# Editing a minibinder against a DUF1788 domain-containing protein

The binder covers a largely nonpolar surface on its target, a DUF1788 domain-containing protein from Mycobacteriales. Helices and loops rich in aromatic and aliphatic side chains form this surface, with a few charged and polar groups among them.

Target sequence: MTEPIHEDLSPAERFDRAYAVMRSDDFLHMRGQLGEVPYFILGHPAADEPEVGAQVKRLVGRLRADGIEVCEVDLWALARAMWAETGQWDAILEQESALPKDSFADVGNVISPQKYLSPRITSIIRAQEPTPQVVVLTHVGRLYPLVRAHTILNTLQPLLSDLPVVLVFPGEYRQSPTQGASLVLFGQLLDDDYYRAFDLLKLGNP

Starting minibinder, 81 residues: MIKEKIRKILEKYGEEEGLSEEEIEEMVEDLYVMLIFLLRAMDLDVDVDAIMDTFIDEGPSEELFELFKEAIDEYEEEKEQ

Modelled complex:
């Protein structure tokens, strides 16, 4: 009988392994293959989201207690701020039913990864003092279907490649010799686009 | 109004957890906006329950989940008419 690898870990076990990897010198200094594309997926089941939120806070706190400078970016909170800046947040709150199609498209355009979201993420990270050693991105699932995770990663990588970036992702990162790598949101929404990242927890497994 | 139903549920939760009125209002607004987005997104082939798990991640999840399911059912019935 083959033991499960990542899917059967509790949130606490999953995040203990993430901590062990993220505090390591190889990770923080982007040694070897990590230096080419320092992007990492920390996947979890969508149903675990409540406990994952607490586990992210604990993870970041542990890293900071070790003296590691962490930049945490809550993607939902950031999107909310961007919608507030354009007046769209209040306009959405006034809706009585589903957002009209044209309004939904406009909402998506305001947080377009290429034009707006990825540059804003980069700006937040570059403004932090002291300079962050690792970035943790959270709540990407809340932006579905306005924004897909692979689009954020693809548009962010050219702007930010000099420190490790960890995406906390409600789903799986599947890698196959025949089909490449893909992000599978909620374990169900297969994305055929190839993206170059590492599964964070596989770095720690034999 | 669905937003007021969300607020009523969260006010009880906030009293139990010691949350400020501002914290409760932020939760209400986030949940309401996510529901408004979800109703539009339902035109896509999506897993509604999985999406709801990602935004009902704090508070009295059973009550909120049931409320959102009712709102979704009403929306689908109105579309078919």

All structures here, and all judgments of whether binding rises, falls or holds, are computed rather than measured. Each mutant is made from the parent, the best design so far, and compared with it. Residues belong to the binder unless marked as the target's.

## p.Glu26Gln + p.Ala50Asn + p.Phe65Lys

What do amides in helices 2 and 3 and a lysine in helix 4 do?

Prediction: They are expected to enhance affinity, and this mutant becomes the parent. Asn50 keeps alanine's contact with target Phe186 and adds a hydrogen bond to target Gln188. Gln26 still touches target Arg80, although its backbone hydrogen bond and Glu29's salt bridge to that arginine disappear. Position 65 has no stable target contact either way. The new bond may help, but no edit is tested alone.

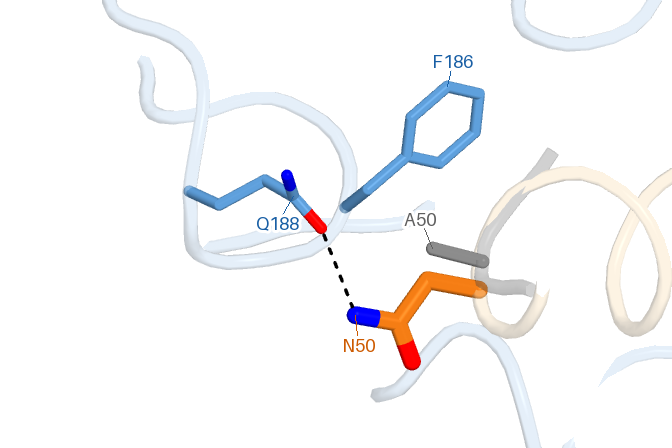
p.Ala50Asn beside target Phe186 and Gln188, with the old side chain gray, the new one orange and target residues blue. In every panel, a dashed line is a polar contact in that particular model; the text goes by what most predictions agree on, which may be fewer bonds.

## p.Gln26Arg + p.Phe37Asn

How does helix 2 fare with arginine at 26 and asparagine at 37?

Prediction: A large loss is predicted. The parent's Gln26 meets target Arg80, while Phe37 sits in a pocket of target Trp76, Trp83, Ile92, Leu99, Phe104, Val107 and Leu146. The mutant cannot be placed reliably, but a small amide probably suits that oily pocket poorly.

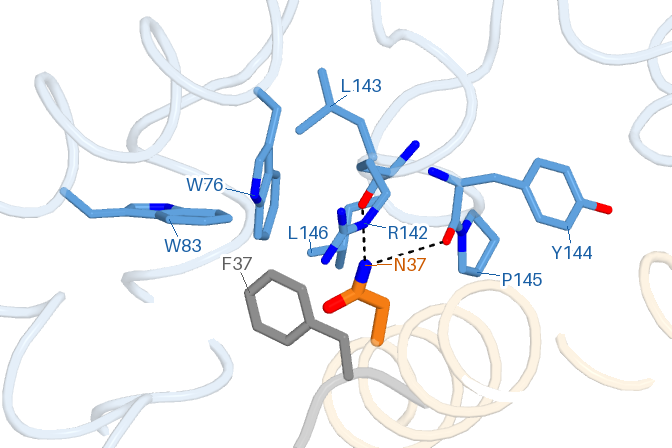
p.Phe37Asn with target Trp76, Trp83 and Leu146.

## p.Phe37Tyr + p.Arg40Lys + p.Asp53Asn

What follows from conservative swaps at 37, 40 and 53?

Prediction: They are expected to reduce affinity sharply. Tyr37 lacks phenylalanine's contacts with target Ile92 and Leu99, perhaps because its hydroxyl is hard to bury. Lys40 stays on target Phe104 but trades target Lys101 for Pro100, and Asn53 loses target Ala46.

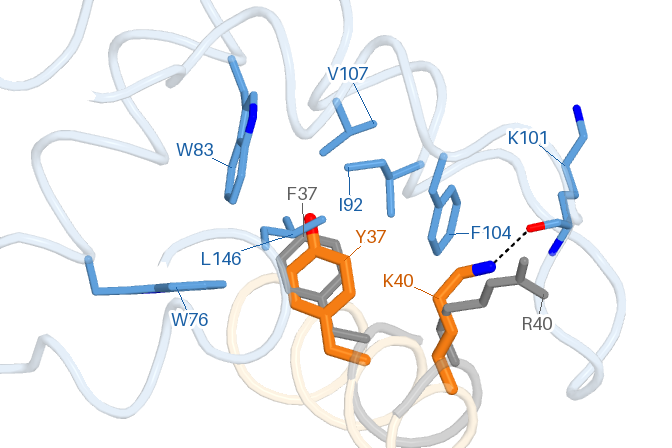
p.Phe37Tyr + p.Arg40Lys with target Trp76, Ile92, Lys101 and Phe104.

## p.Met34Gly + p.Phe37Asn + p.Tyr75Gln

What if helix 2 takes glycine and asparagine, and helix 4 glutamine?

Prediction: This mutant is far inferior by the score, and its placement is uncertain. In the parent, Met34 touches target Trp76 and Arg142, Phe37 fills the pocket, and Tyr75 meets target Ala98. Shedding so much nonpolar surface is a likely cost, and glycine may also loosen the helix.

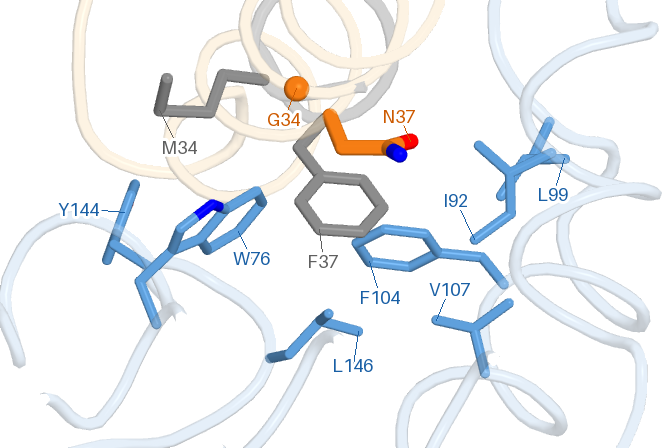
p.Met34Gly + p.Phe37Asn laid onto the parent's pose, with target Trp76, Phe104 and Leu146.

## p.Asp30Tyr + p.Phe37Met + p.Leu39Ala

How do tyrosine, methionine and alanine perform along helix 2?

Prediction: The set is predicted to be strongly deleterious, and no dependable complex emerges. The parent's Asp30 hydrogen-bonds to target Trp76 and forms a salt bridge with target Arg80, which uncharged tyrosine cannot reproduce. The edits also remove the pocket's phenyl ring and shorten a side chain that lay against target Ser97 and Ala98.

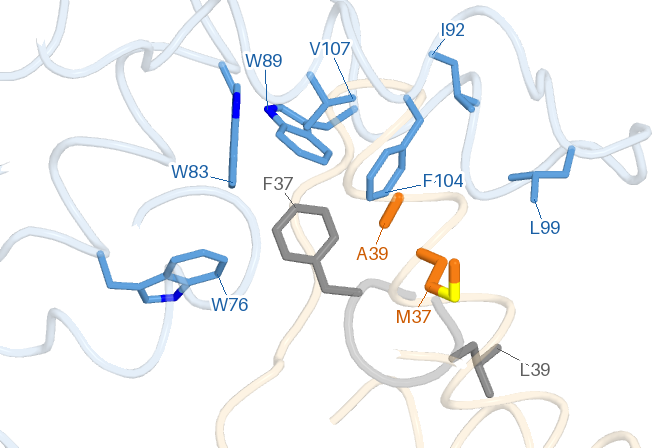
p.Phe37Met + p.Leu39Ala with target Trp76, Trp83 and Phe104.

## p.Asp53Val + p.Tyr75Leu

What comes of aliphatic side chains at 53 and 75?

Prediction: The result is a predicted loss. In helix 3, Val53 keeps target Ala47 and exchanges target Ala46 for Pro50. Leu75 gives up tyrosine's contact with target Ala98. Asn50 also loses its bond to target Gln188, and a new one from Asp47's backbone apparently does not compensate.

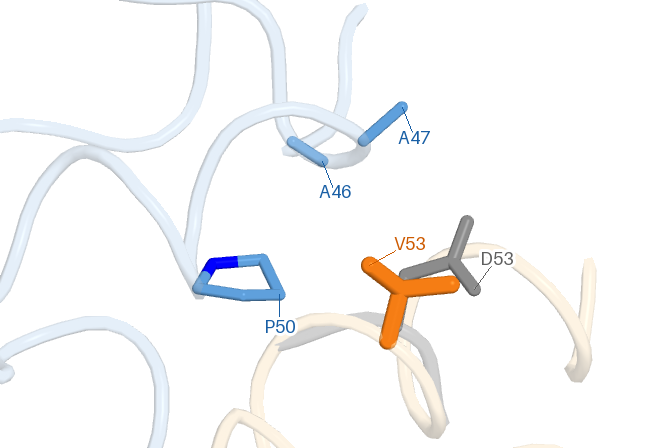
p.Asp53Val with target Ala46, Ala47 and Pro50.

## p.Lys3Met + p.Leu39Lys

What happens with methionine in helix 1 and lysine in helix 2?

Prediction: The pair is predicted to be neutral and is not carried forward. Met3 rests against target Leu93 instead of hydrogen-bonding to its backbone. Lys39 retains leucine's contacts and adds a bond to the backbone of target Ser97, so the effects may cancel.

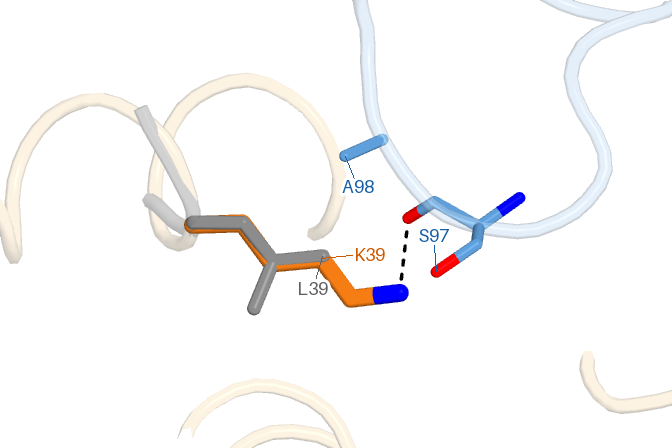
p.Leu39Lys with target Ser97 and Ala98.

## p.Phe37Met + p.Phe55Asp + p.Asp57Tyr

What is the effect of methionine at 37, aspartate at 55 and tyrosine at 57?

Prediction: They are expected to reduce affinity. Met37 reaches only Trp83, Val107 and Leu146 of the target pocket, suggesting an incomplete fit. Asp55 touches target Pro50, whereas phenylalanine lay on target Arg142. In the following loop, Tyr57 makes no lasting contact, forfeiting aspartate's salt bridge to that same arginine.

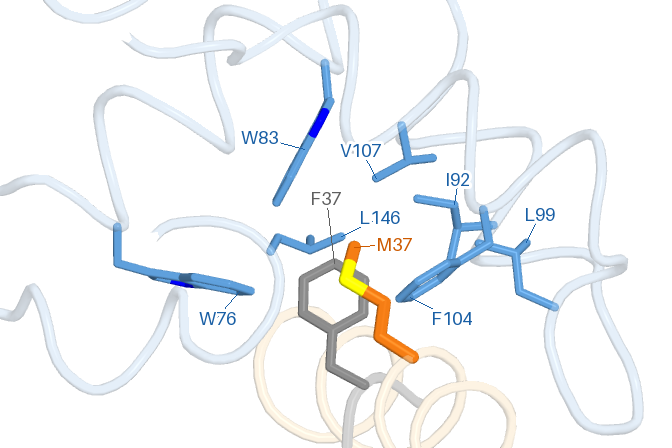
p.Phe37Met with target Trp76, Trp83, Val107 and Leu146.

## p.Leu44Met + p.Asn50Glu + p.Ser61Phe

How do methionine at 44, glutamate at 50 and phenylalanine at 61 compare?

Prediction: Affinity is expected to stay about level, so the parent remains. Met44 adds target Tyr144 to its contact with target Pro145. Glu50 bonds to the backbone of target Phe186 instead of target Gln188, and Phe61 newly reaches target Pro50. Extra contacts evidently need not bring a predicted gain.

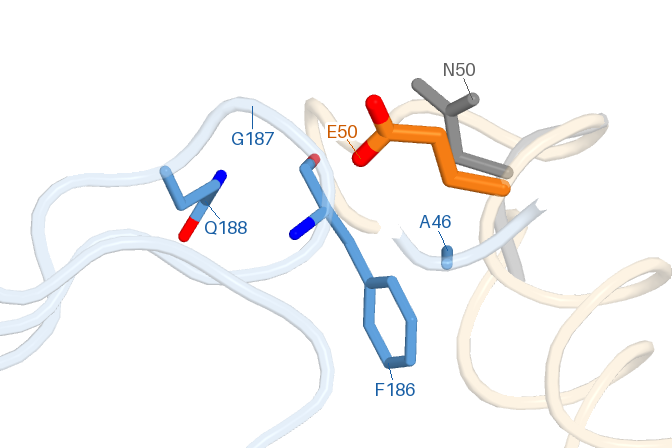
p.Asn50Glu with target Ala46, Phe186 and Gln188.

## p.Asp30Trp + p.Phe37Ile

What if helix 2 carries tryptophan at 30 and isoleucine at 37?

Prediction: A large predicted loss follows, with no trustworthy model of the complex. Tryptophan cannot replace Asp30's charge pairing with target Arg80, and short, branched isoleucine probably cannot span the pocket as phenylalanine does.

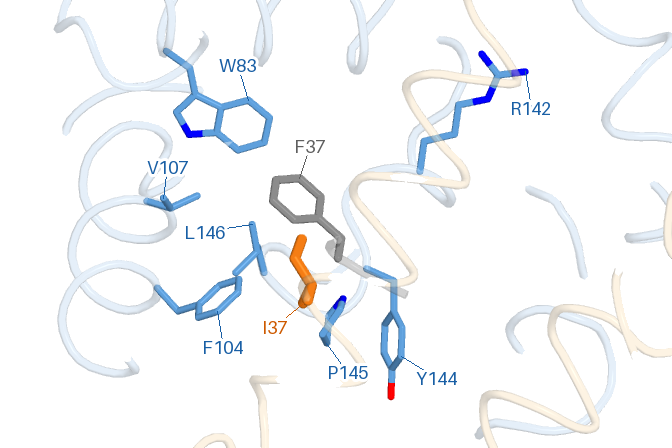
p.Phe37Ile with target Trp83, Phe104 and Val107.

## p.Gln26Leu + p.Arg40Lys + p.Asp47Tyr

Where do leucine at 26, lysine at 40 and tyrosine at 47 lead?

Prediction: By the score, this mutant is far inferior. Leu26 still meets target Arg80, and Tyr47 leans on target Gln188, which aspartate only grazed. Lys40 keeps target Phe104 but leaves target Lys101, while Asp30, Ile36 and Leu39 each lose some packing. Both Lys40 mutants fare badly, hinting that arginine's reach matters, though neither isolates it.

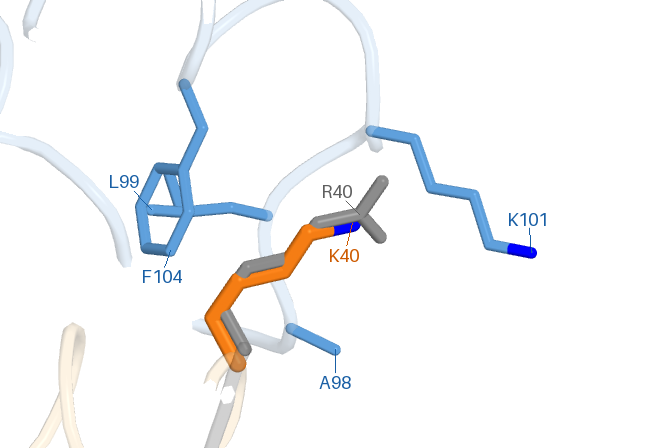
p.Arg40Lys with target Ala98, Leu99, Lys101 and Phe104.

## p.Val33Ile + p.Leu44Ile

What does isoleucine do at both 33 and 44?

Prediction: The combination is predicted to be deleterious. Val33 nestles among target Trp76, Trp89, Ile92 and Leu93; the larger Ile33 loses the first of these. In the loop, Ile44 leaves target Pro145 and merely brushes target Tyr144. Shape seems to matter even when nonpolar character is preserved.

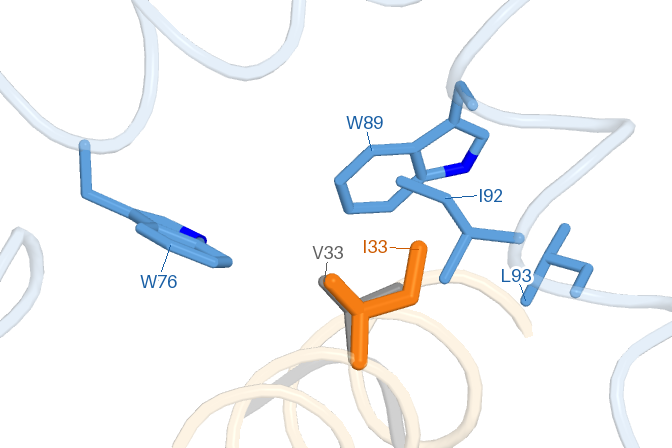
p.Val33Ile with target Trp76, Trp89, Ile92 and Leu93.

## p.Gln26Glu + p.Asp47Asn + p.Asn50Thr

What if glutamate returns to 26, with asparagine at 47 and threonine at 50?

Prediction: This mutant is inferior by the score. Glu26 and Glu29 both gain salt bridges to target Arg80, Asn47's backbone bonds to target Gln188, and Thr50 keeps asparagine's partners. Only Asp53's contact with target Ala46 is lost, so the contacts do not readily explain the result.

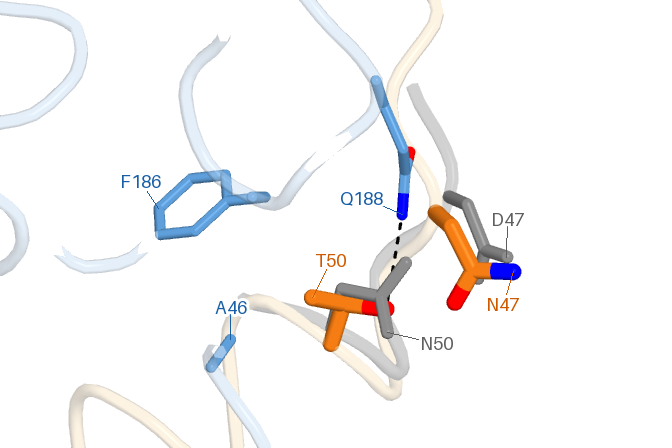
p.Asp47Asn + p.Asn50Thr with target Ala46, Phe186 and Gln188.

## p.Gln26Asn + p.Glu29Asp + p.Asp30Glu

What comes of shortening side chains 26 and 29 while lengthening 30?

Prediction: Affinity is expected to fall. Asn26 hydrogen-bonds to target Arg80, but Asp29 loses glutamate's bond to target Trp89. Glu30 keeps the salt bridge yet loses the bond to target Trp76. These acids may need particular lengths to meet the tryptophans' ring NH groups.

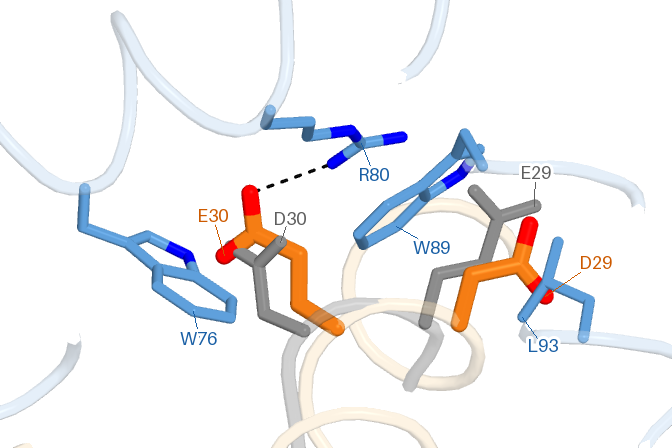
p.Glu29Asp + p.Asp30Glu with target Trp76, Arg80 and Trp89.

## p.Met34Tyr + p.Ala41Leu + p.Leu44Trp

How do larger side chains fare at 34, 41 and 44?

Prediction: They bring a predicted loss. Leu41 keeps target Pro145 and adds target Phe104, but neither new ring settles on the target. Met34's contacts with target Trp76 and Arg142 vanish, as does Leu44's with target Pro145, plausibly outweighing the addition.

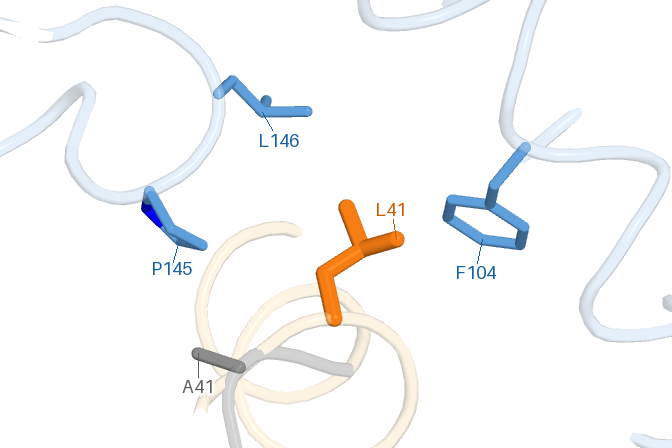
p.Ala41Leu with target Phe104, Pro145 and Leu146, the parent laid onto the mutant's pose.

## p.Ile51Met + p.Thr54Val

What do methionine at 51 and valine at 54 do in helix 3?

Prediction: The pair is predicted to be beneficial, and this mutant becomes the parent. Met51 touches target Tyr144 and Phe186, as isoleucine did. Val54 keeps target Gly141, Pro170 and Phe186 and adds target Ala46 and Glu49. Replacing threonine's hydroxyl with a methyl may suit this mostly nonpolar patch, although the edits' contributions cannot be separated.

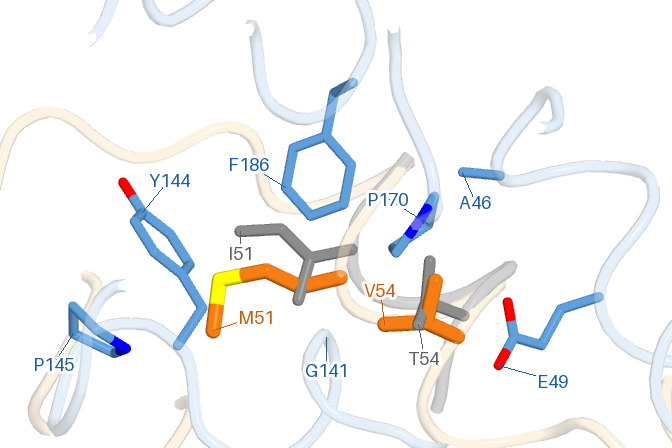
p.Ile51Met + p.Thr54Val with target Ala46, Glu49, Tyr144 and Phe186.

## p.Val33Lys + p.Leu39Asn

How does helix 2 respond to lysine at 33 and asparagine at 39?

Prediction: The edits are expected to reduce affinity greatly, and the binder's position becomes unclear. The parent's Leu39 touches target Ala98, while Val33 lies among the target's tryptophans and aliphatic residues. Burying a charge there is a likely penalty, particularly as position 39 accepts a polar side chain in an earlier, neutral mutant.

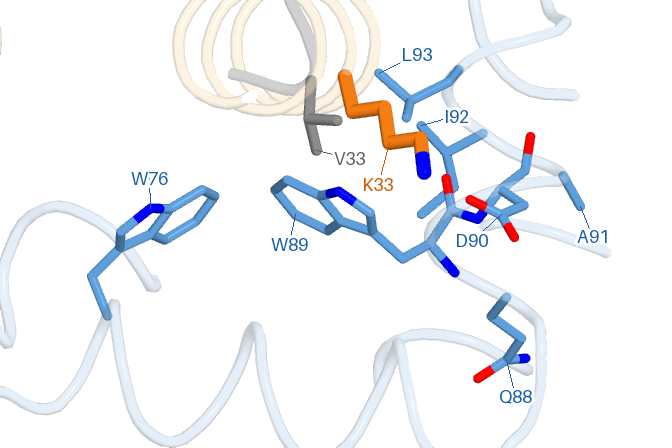
p.Val33Lys laid onto the parent's pose, with target Trp76, Trp89, Ile92 and Leu93.

## The final design and what the target wants

The best design carries p.Glu26Gln + p.Ala50Asn + p.Ile51Met + p.Thr54Val + p.Phe65Lys and is far superior to the start by the score, with a confidently modelled interface.

Final sequence: MIKEKIRKILEKYGEEEGLSEEEIEQMVEDLYVMLIFLLRAMDLDVDVDNMMDVFIDEGPSEELKELFKEAIDEYEEEKEQ

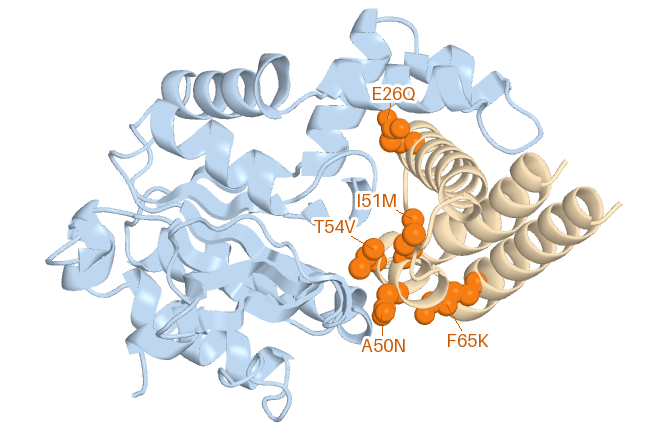
The final complex, with the target pale blue, the binder pale orange and side chains that differ from the start as orange spheres.

Because edits always come in groups, preferences at single positions are inferences. The predictions favor a nonpolar face on helix 2, with Phe37 in the target's pocket, compact Val33 beside it, and Met34 and Ile36 alongside. They also favor Glu29 and Asp30 for bonding to target Trp89, Trp76 and Arg80, and Arg40 lying against target Phe104.

Along helix 3, the favored combination is Asn50 with nonpolar Met51 and Val54 around target Phe186, followed by Phe55 and the loop's Asp57 on target Arg142. Positions 3, 39 and 61 appear more tolerant. The predictions argue against replacing Phe37, even with tyrosine, putting charge at 33, installing bulky rings at 30, 34 or 44, and changing the lengths of the acids at 29 and 30.